Sequence edits in a minibinder against an NAD-dependent epimerase/dehydratase

The target was an NAD-dependent epimerase/dehydratase domain-containing protein from Mesangiospermae.

Target sequence, possibly one domain of the protein: MSKVCVTGAAGYIASWLVKKLLERGCTVHGTLRNLGDEKKAGLLRGLPGAAERLVLFEADIYDAASFEPAIQGCEFVFLVATPLQHNSGSSKVTTH

Starting minibinder sequence: QKKRRLYVIQVMLPKKNRSEKQIERLMRRIRKVLENVTGELPEDSVYAYYEEDEDTGYYIIVIYVYVEDGIEAIEKILDELLKLQ

Predicted complex (target, then binder):
């Protein structure tokens, strides 16, 4: 059973990834910028398997050290960027 | 008529229990998966590489996916990563 960290866990791709990891029986560490955000935390805690295997952490992408508690013991850490909505092929990708 | 979207996935792997050969082997598997998912898609729909982060003690795998539906590609990549346990 793998333990996996997903940063920005309430994001579009990231929340889907959390759901898939939980479906596969993984223990998931998800980070949110604000644990008090009941919409985002509630969405994640409502996923199948979350009550048993999802642990939420507060972390800020502008403070790398804030991620350390979430990363502890994880085999992988996924940093998933938000999809870009710009025209295709027009620029380099620089987001994380 | 459907618009392609850019998906950027970064995966950090601790260096502690992994050799450079193991990371290179993983990258070959990831690229193979990406080829299989995007085989009929335009060239440059996917690109993957890794870097060694000397400061944090991690390998960083970076995957760019420029497709209409990135979910299938992401799921297959996840499957390969989970096999590395």
């Amino acid at each position: 059973m793998s333990k996996v960290c997903v940063t920005g866990a309430a994001g579009y791709i990231a929340s889907w990834l959390v759901k898939k990891l939980l479906e596969r029986g993984c223990t998931v560490h998800g980070t949110l910028r604000n644990l008090g955000d009941e919409k985002k935390a509630g969405l994640l805690r409502g996923l199948p398997g979350a009550a048993e295997r999802l642990v939420l952490f507060e972390a800020d992408i502008y403070d790398a050290a804030s991620f350390e508690p979430a990363i502890q013991g994880c085999e992988f850490v996924f940093l998933v960027a938000t999809p870009l909505q710009h025209n295709s092929g027009s620029s380099k990708v620089t987001t994380h | 008529q459907k618009k392609r979207r850019l998906y950027v996935i970064q995966v950090m792997l601790p260096k502690k229990n992994r050799s450079e050969k193991q990371i290179e082997r993983l990258m070959r598997r990831i690229r193979k998966v990406l080829e299989n998912v995007t085989g009929e898609l335009p060239e440059d729909s996917v690109y993957a590489y890794y870097e060694e982060d000397e400061d944090t003690g991690y390998y960083i795998i970076v995957i760019y996916v420029y497709v209409e539906d990135g979910i299938e590609a992401i799921e297959k990549i996840l499957d390969e990563l989970l096999k590395l346990q």

All structures and binding changes described here were computed, and none was measured in the laboratory.

1. The first design combined Glu75→Leu and Leu78→Tyr in the binder's second helix, and underperformed the baseline, the starting sequence, in silico. Glu75 had rested against the target's Trp16, and Leu78 against its Leu21 and Phe78. The variant could not be placed reliably, so its contacts were unknown. Tyrosine may have been too bulky and polar for that hydrophobic patch, but neither edit was isolated.

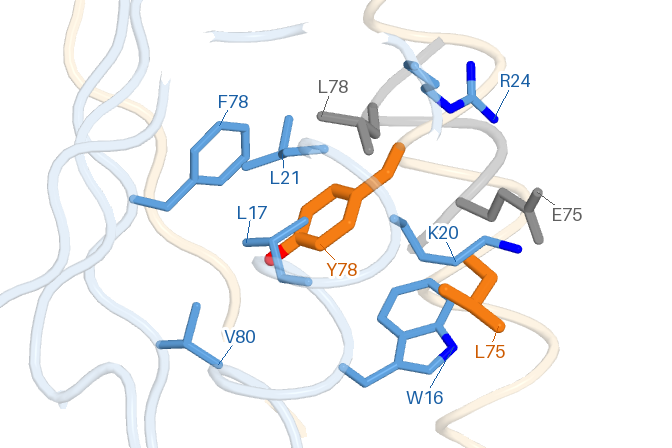
Leu78→Tyr and Glu75→Leu overlaid on the earlier pose near target Trp16, Leu21 and Phe78, with old side chains gray, new ones orange and target residues blue. In every panel, a dashed line is a polar contact in that particular model; the text counts only contacts that most of the models share.

2. With Tyr58→Leu in the third strand and Leu78→His, predicted binding was reduced. Binder Tyr58 had contacted target Ile71, and again no dependable pose emerged. Both designs that put a polar ring at binder position 78 fared poorly, suggesting a preference for an aliphatic side chain, although each carried a second edit.

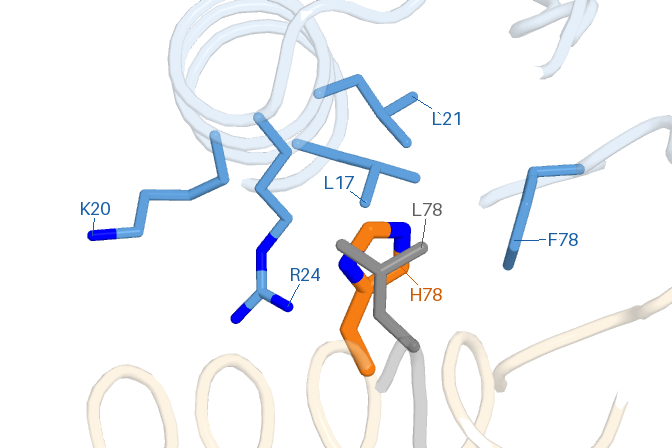
Leu78→His overlaid on the earlier pose, beside target Leu17, Leu21 and Phe78.

3. Arg18→Ala, in a binder loop, left predicted affinity essentially unchanged. Arginine had only grazed the target's Glu75 and Phe76, and alanine made no lasting contact. The pose shifted, but the arginine appeared to contribute little.

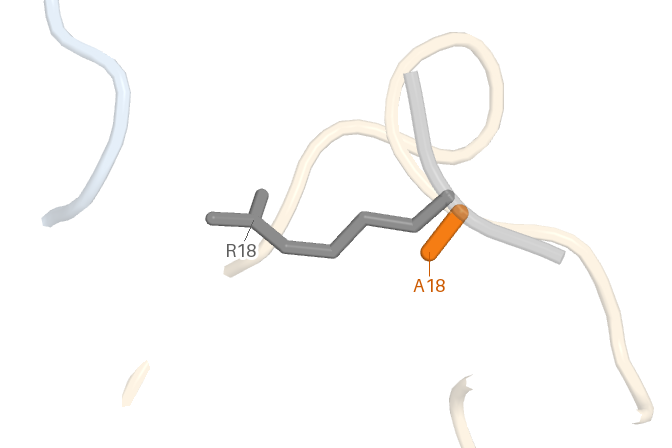
Arg18→Ala, with the old binder overlaid on the new pose and no target residue near enough to draw.

4. Ile74→Val, in the second helix, was predicted to stabilize the complex greatly. Isoleucine had contacted target Ile13, whereas valine reached both Ile13 and Leu17. Removing one carbon while keeping a branched hydrophobic side chain probably let the binder's helix sit more snugly against the target's. This design became the baseline.

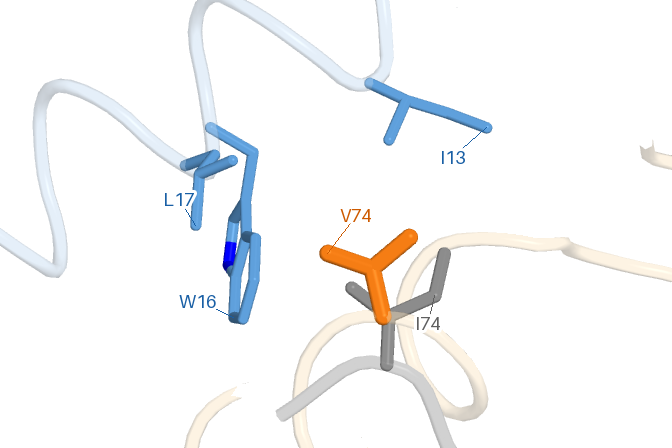
Ile74→Val beside target Ile13, Trp16 and Leu17.

5. Arg5→Gln, Val8→Ile and Met12→Leu in the first strand, together with Val74→Phe, gave much lower predicted affinity. Phe74 kept target Ile13 but lost Leu17, and binder Ile71 came away from Ile13. Position 8 gave up its packing against target Pro83, position 5 stayed marginal, and Leu12 preserved methionine's contacts with target Val77 and Leu79. A ring too large for position 74 would fit the previous result, though the four edits could not be separated.

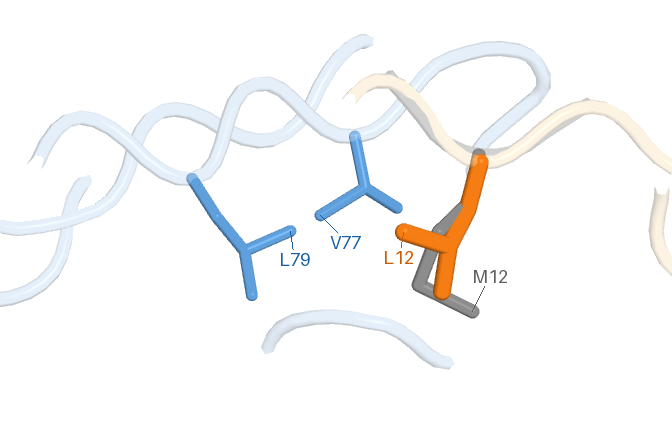
Met12→Leu near target Val77 and Leu79, with the old binder overlaid on the new pose.

6. Ile71→His and Leu81→Val, both in the second helix, outperformed the baseline in silico and were carried forward. Each kept its target partners: Tyr12, Ile13 and Trp16 for position 71, and Phe76 and Phe78 for position 81. Binder Glu75 gained a salt bridge to target Arg24, while binder Met12 lost its packing with target Leu79. Histidine's ring may suit its aromatic neighbours, but the contacts did not show which edit helped.

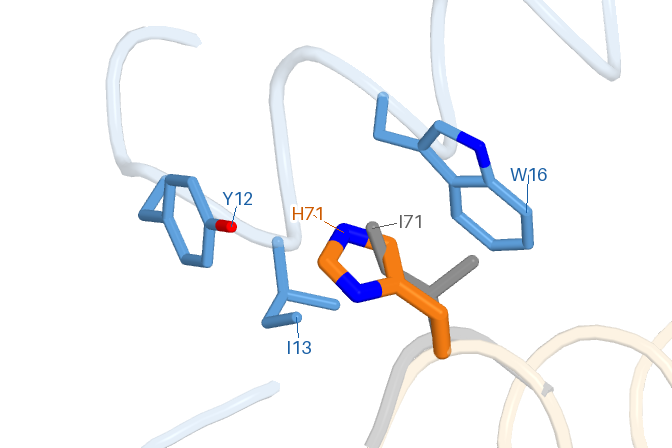
Ile71→His among target Tyr12, Ile13 and Trp16.

7. The pair Arg18→Leu and Leu84→Ile was predicted to destabilize the complex. Leu18 lost arginine's faint contact with the target, and position 84, in the second helix, brushed target Phe76 as before. Binder Leu6 also parted from target Pro83. These small differences did not clearly explain the decline.

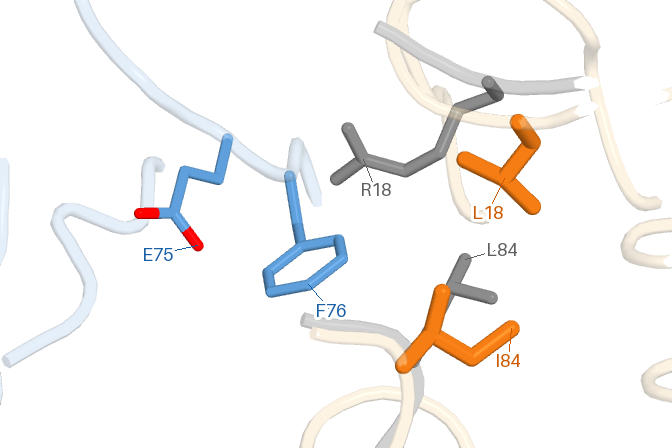
Arg18→Leu and Leu84→Ile near target Glu75 and Phe76.

8. Predicted binding fell with Arg5→Leu, Tyr7→Asn, Ile9→Leu and Gln85→Ser. Tyr7 had lain against target Ile13 and Thr82, but the smaller, polar asparagine hardly reached Ile13. Position 9 switched from target Val80 to Phe78, binder Val74 lost target Leu17 and Val80, and position 5 remained unengaged. These losses plausibly outweighed the gains, which included Ser85's hydrogen bond to target Ser2 and its contact with Phe76.

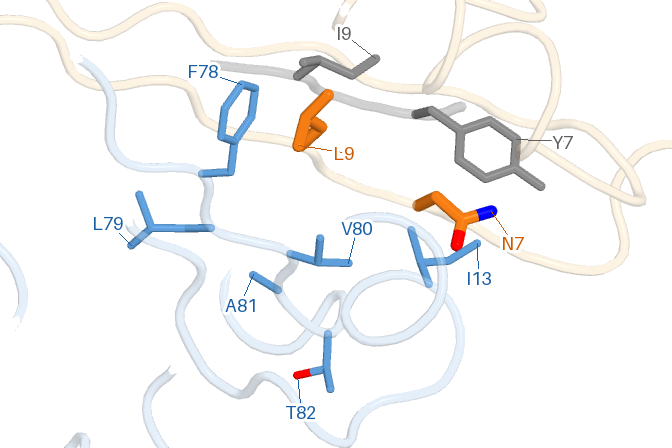
Tyr7→Asn and Ile9→Leu near target Ile13, Phe78, Val80 and Thr82.

9. Asp79→Asn, in the second helix, lowered predicted affinity. The neutral amide replaced a salt bridge to target Arg24 with a hydrogen bond. Binder Glu75 also lost its salt bridges to target Lys20 and Arg24, although binder Leu82 gained contact with Arg24. In this background, losing these charge pairs together may have been the cost.

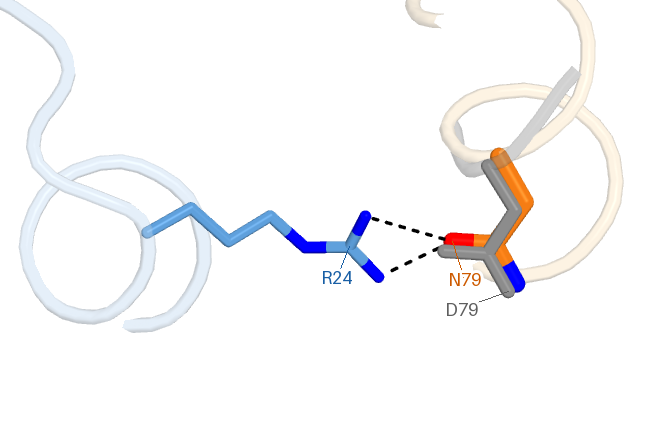
Asp79→Asn beside target Arg24.

10. Arg5→Gln on its own made no appreciable difference to predicted binding. Neither side chain engaged the target steadily. Binder Leu6 lost target Pro83 and binder Glu75 lost its salt bridge to target Lys20, so neither contact seemed essential.

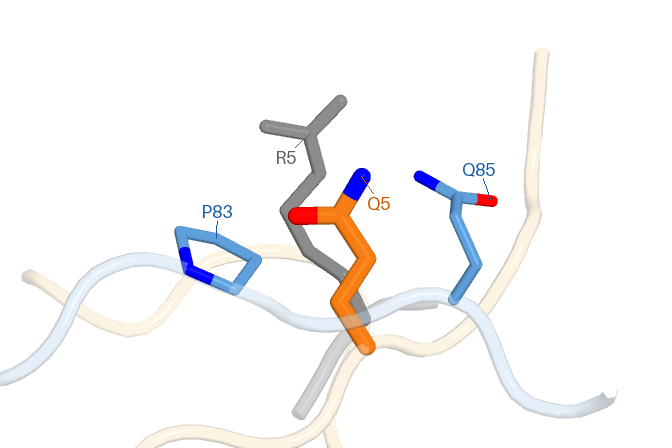
Arg5→Gln near target Pro83 and Gln85.

11. Leu82→Met, late in the second helix, performed on a par with the baseline in silico. Both hydrophobic side chains lay against target Phe76, making the exchange conservative. The salt bridge between binder Glu75 and target Arg24 disappeared without evident penalty.

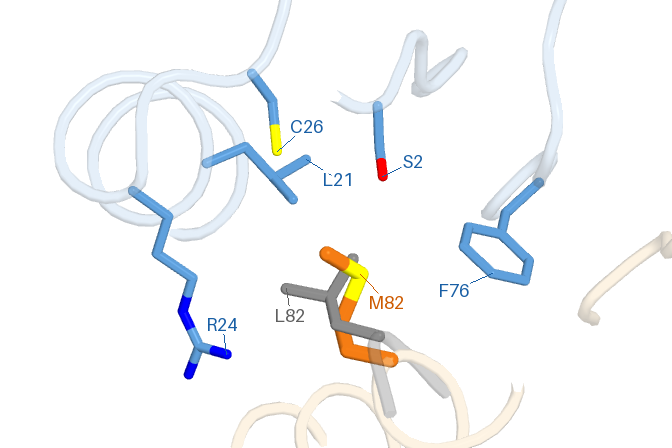
Leu82→Met near target Leu21, Arg24 and Phe76.

12. Combining Arg18→Leu with His71→Met sharply reduced predicted binding. His71 had nestled against target Tyr12, Ile13 and Trp16, but the variant had no trustworthy pose for comparison. Flexible methionine may have fitted there less well than histidine or isoleucine. However, Leu18 had also appeared in design 7, so position 71 could not be held solely responsible.

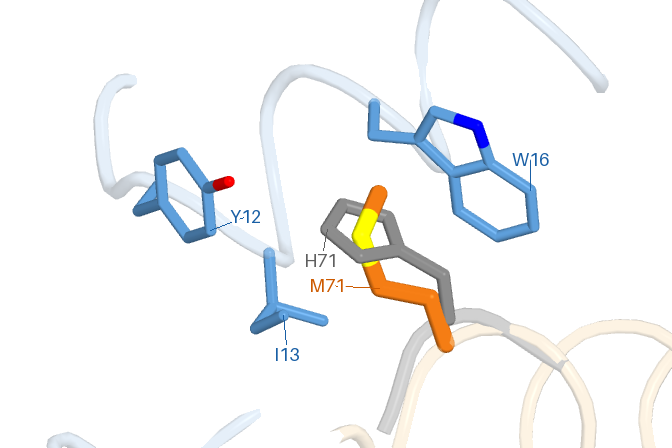
His71→Met beside target Tyr12, Ile13 and Trp16.

13. For Gly70→Pro and Glu75→Tyr, both in the second helix, predicted affinity was about the same. Proline made fuller contact with target Ile13 than glycine had. Tyrosine kept target Trp16 and exchanged the salt bridges to Lys20 and Arg24 for packing against both and a hydrogen bond to Arg24. Binder Leu82 gained target Arg24 while Val74 lost target Leu17, so gains and losses may have cancelled.

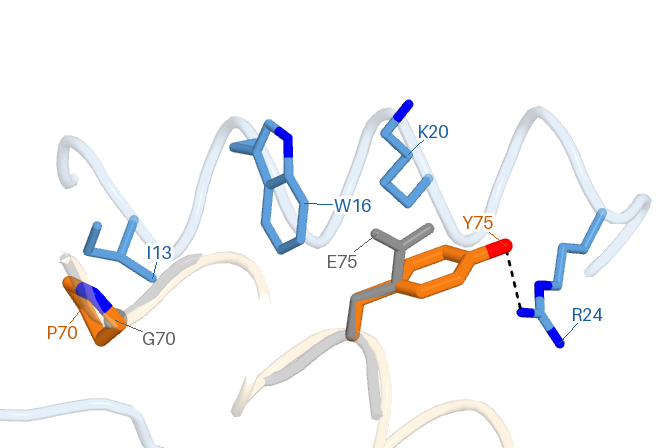
Glu75→Tyr and Gly70→Pro near target Ile13, Trp16, Lys20 and Arg24.

14. With Lys3→Glu, Asn17→Leu, Arg18→Tyr and Leu82→Met, predicted binding was improved, and the design became the baseline. In the binder's loop, Leu17 now leaned on target Glu75 and Tyr18 hydrogen-bonded to that residue's backbone. Binder Ile9 and Ile77 gained target Phe78, and Val11 gained Phe76, although Val81 lost Phe78 and the binder's Glu75 lost its bridge to target Arg24. Position 3 made no steady contact, and Met82, neutral alone in design 11, stayed on Phe76. The loop edits were therefore the likeliest contributors.

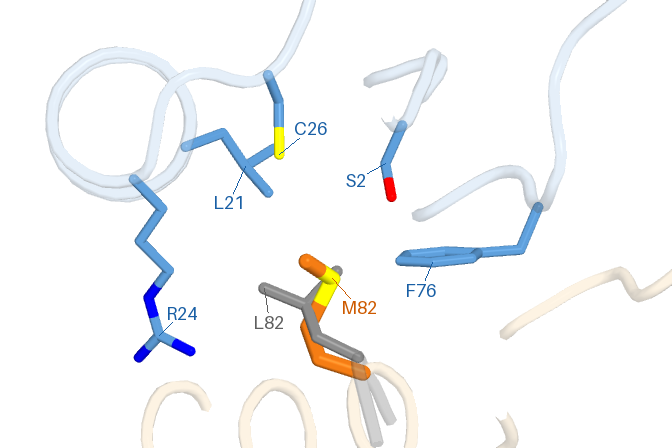
Leu82→Met with target Ser2, Leu21, Arg24, Cys26 and Phe76.

15. Four first-strand edits, Arg5→Lys, Tyr7→Ile, Val8→Leu and Leu13→Phe, left predicted binding unchanged. Ile7 retained target Ile13 and added Thr82, while Leu8 kept the backbone hydrogen bond to target Ala81 and added Pro83. Phe13 remained on target Phe76, position 5 stayed free, and binder His71 lost target Ile13. The strand appeared to tolerate hydrophobic exchanges, perhaps because its pairing relied on backbone atoms.

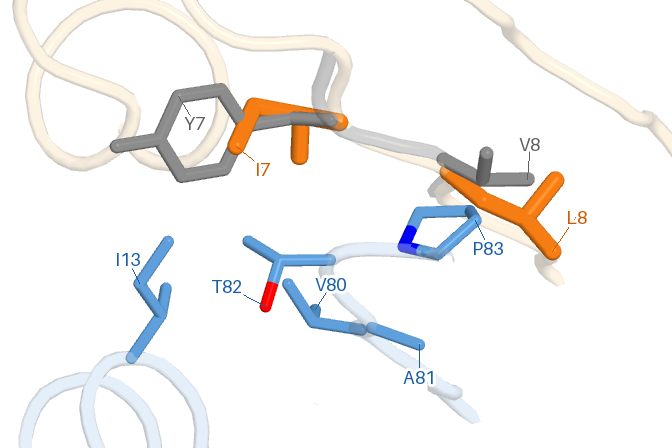
Val8→Leu and Tyr7→Ile near target Ile13, Ala81, Thr82 and Pro83.

16. Glu43→Ser with Asp79→Asn was predicted neither to stabilize nor to destabilize the complex. Binder position 43, in a loop, had no steady target partner in either form. At position 79, the salt bridge to target Arg24 again became a hydrogen bond.

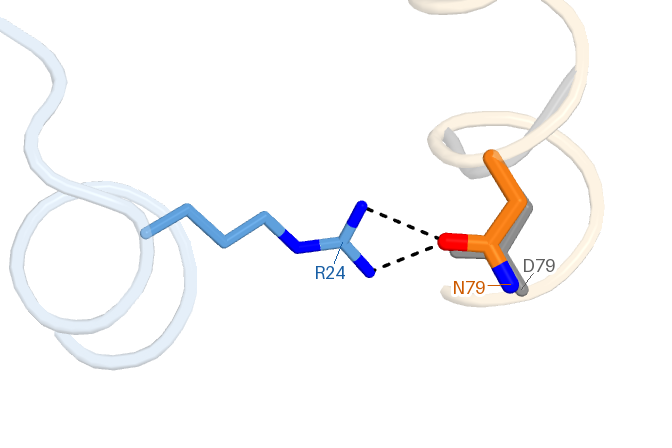
Asp79→Asn next to target Arg24.

17. Asp79→Asn alone also matched the baseline in silico, with the same hydrogen bond to target Arg24. Unlike in design 9, binder Glu75 had no bridge to Arg24 left to lose, and no other contacts changed. The value of the charge at position 79 thus seemed to depend on the rest of the interface.

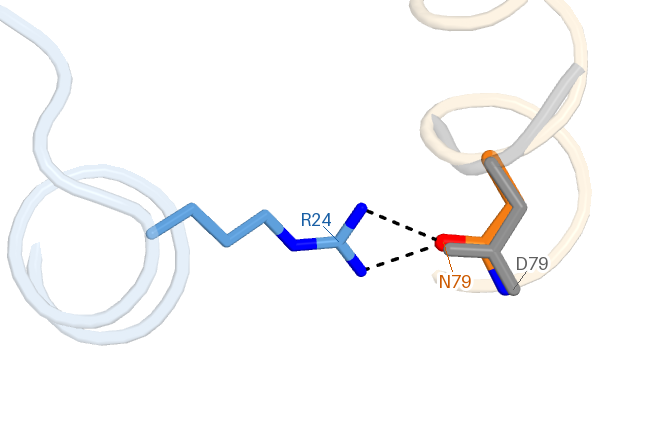
Asp79→Asn and the target's Arg24.

18. Predicted affinity held steady with Val62→Asn and Ile77→Val. Position 62, in the binder's third strand, stayed out of contact, and the shorter helix residue Val77 still reached target Phe78. Binder Val74 gained Phe78 as Ile9 lost target Val80, apparently an even trade.

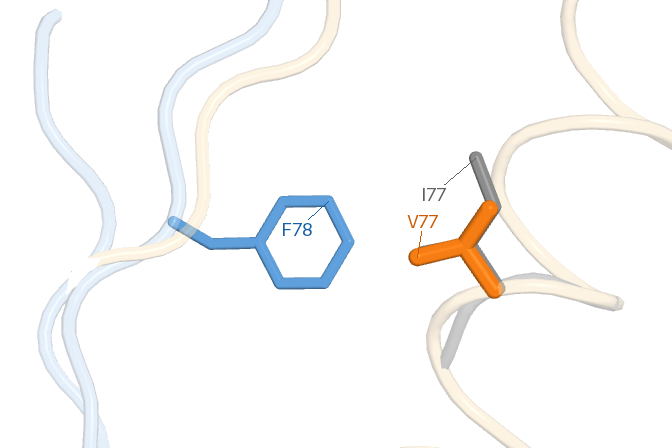
Ile77→Val beside target Phe78.

19. Tyr18→Leu underperformed the baseline in silico. Leucine, with no side-chain hydrogen-bonding group, lost the bond to the backbone of target Glu75. Binder Ile9 and Ile77 also lost target Phe78, and Val11 lost Phe76, reversing gains from design 14. New contacts from binder Val81 and Gln85 did not appear to compensate. This single edit suggested that Tyr18 helped seat the binder against the target's strand.

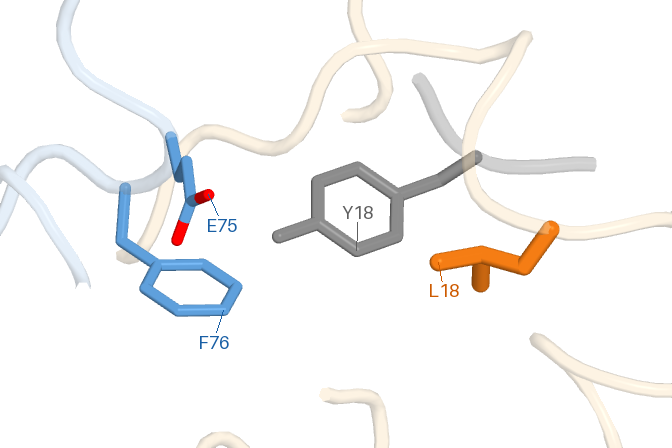
Tyr18→Leu near target Glu75 and Phe76.

The best design overall was design 14, which carried Lys3→Glu, Asn17→Leu, Arg18→Tyr, Ile71→His, Ile74→Val, Leu81→Val and Leu82→Met. Its interface was confidently modelled, and its predicted binding was far better than that of the starting binder.

Final sequence: QKERRLYVIQVMLPKKLYSEKQIERLMRRIRKVLENVTGELPEDSVYAYYEEDEDTGYYIIVIYVYVEDGHEAVEKILDEVMKLQ

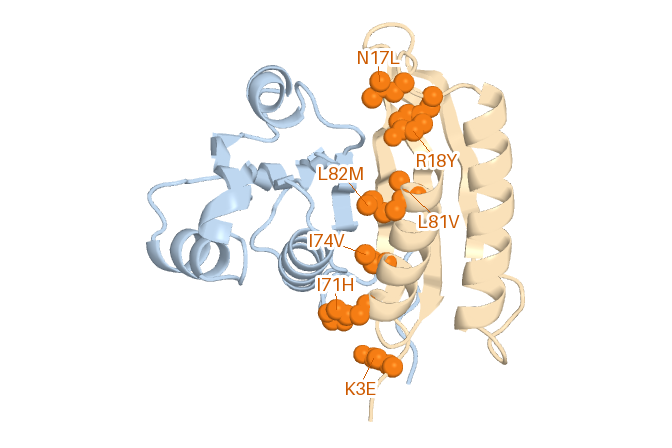
The final complex, with the target pale blue, the binder pale orange and side chains that differ from the start shown as orange spheres.

The predictions favored a binder that held this target with a strand and a helix. Binder positions 8, 10 and 12 paired through their backbones with target Ala81, Leu79 and Val77. Large nonpolar or aromatic side chains at 7, 9, 11 and 13 covered target Ile13, Phe76, Phe78 and Val80. In the following loop, tyrosine at 18, accompanied by leucine at 17, was preferred for engaging target Glu75.

On the helix, the clearest preference was for small, branched valine at 74, against target Ile13 and Leu17. The best model also had histidine at 71 beside target Tyr12 and Trp16, leucine at 78 between target Leu21 and Phe78, and hydrophobic residues at 77, 81 and 82 over target Phe76 and Phe78. Aspartate at 79, facing target Arg24, was the safer choice, although asparagine was tolerated in the final background. The predictions argued against leucine at 18 and, less firmly because other edits came with them, against phenylalanine at 74, polar rings at 78, methionine at 71 and asparagine at 7.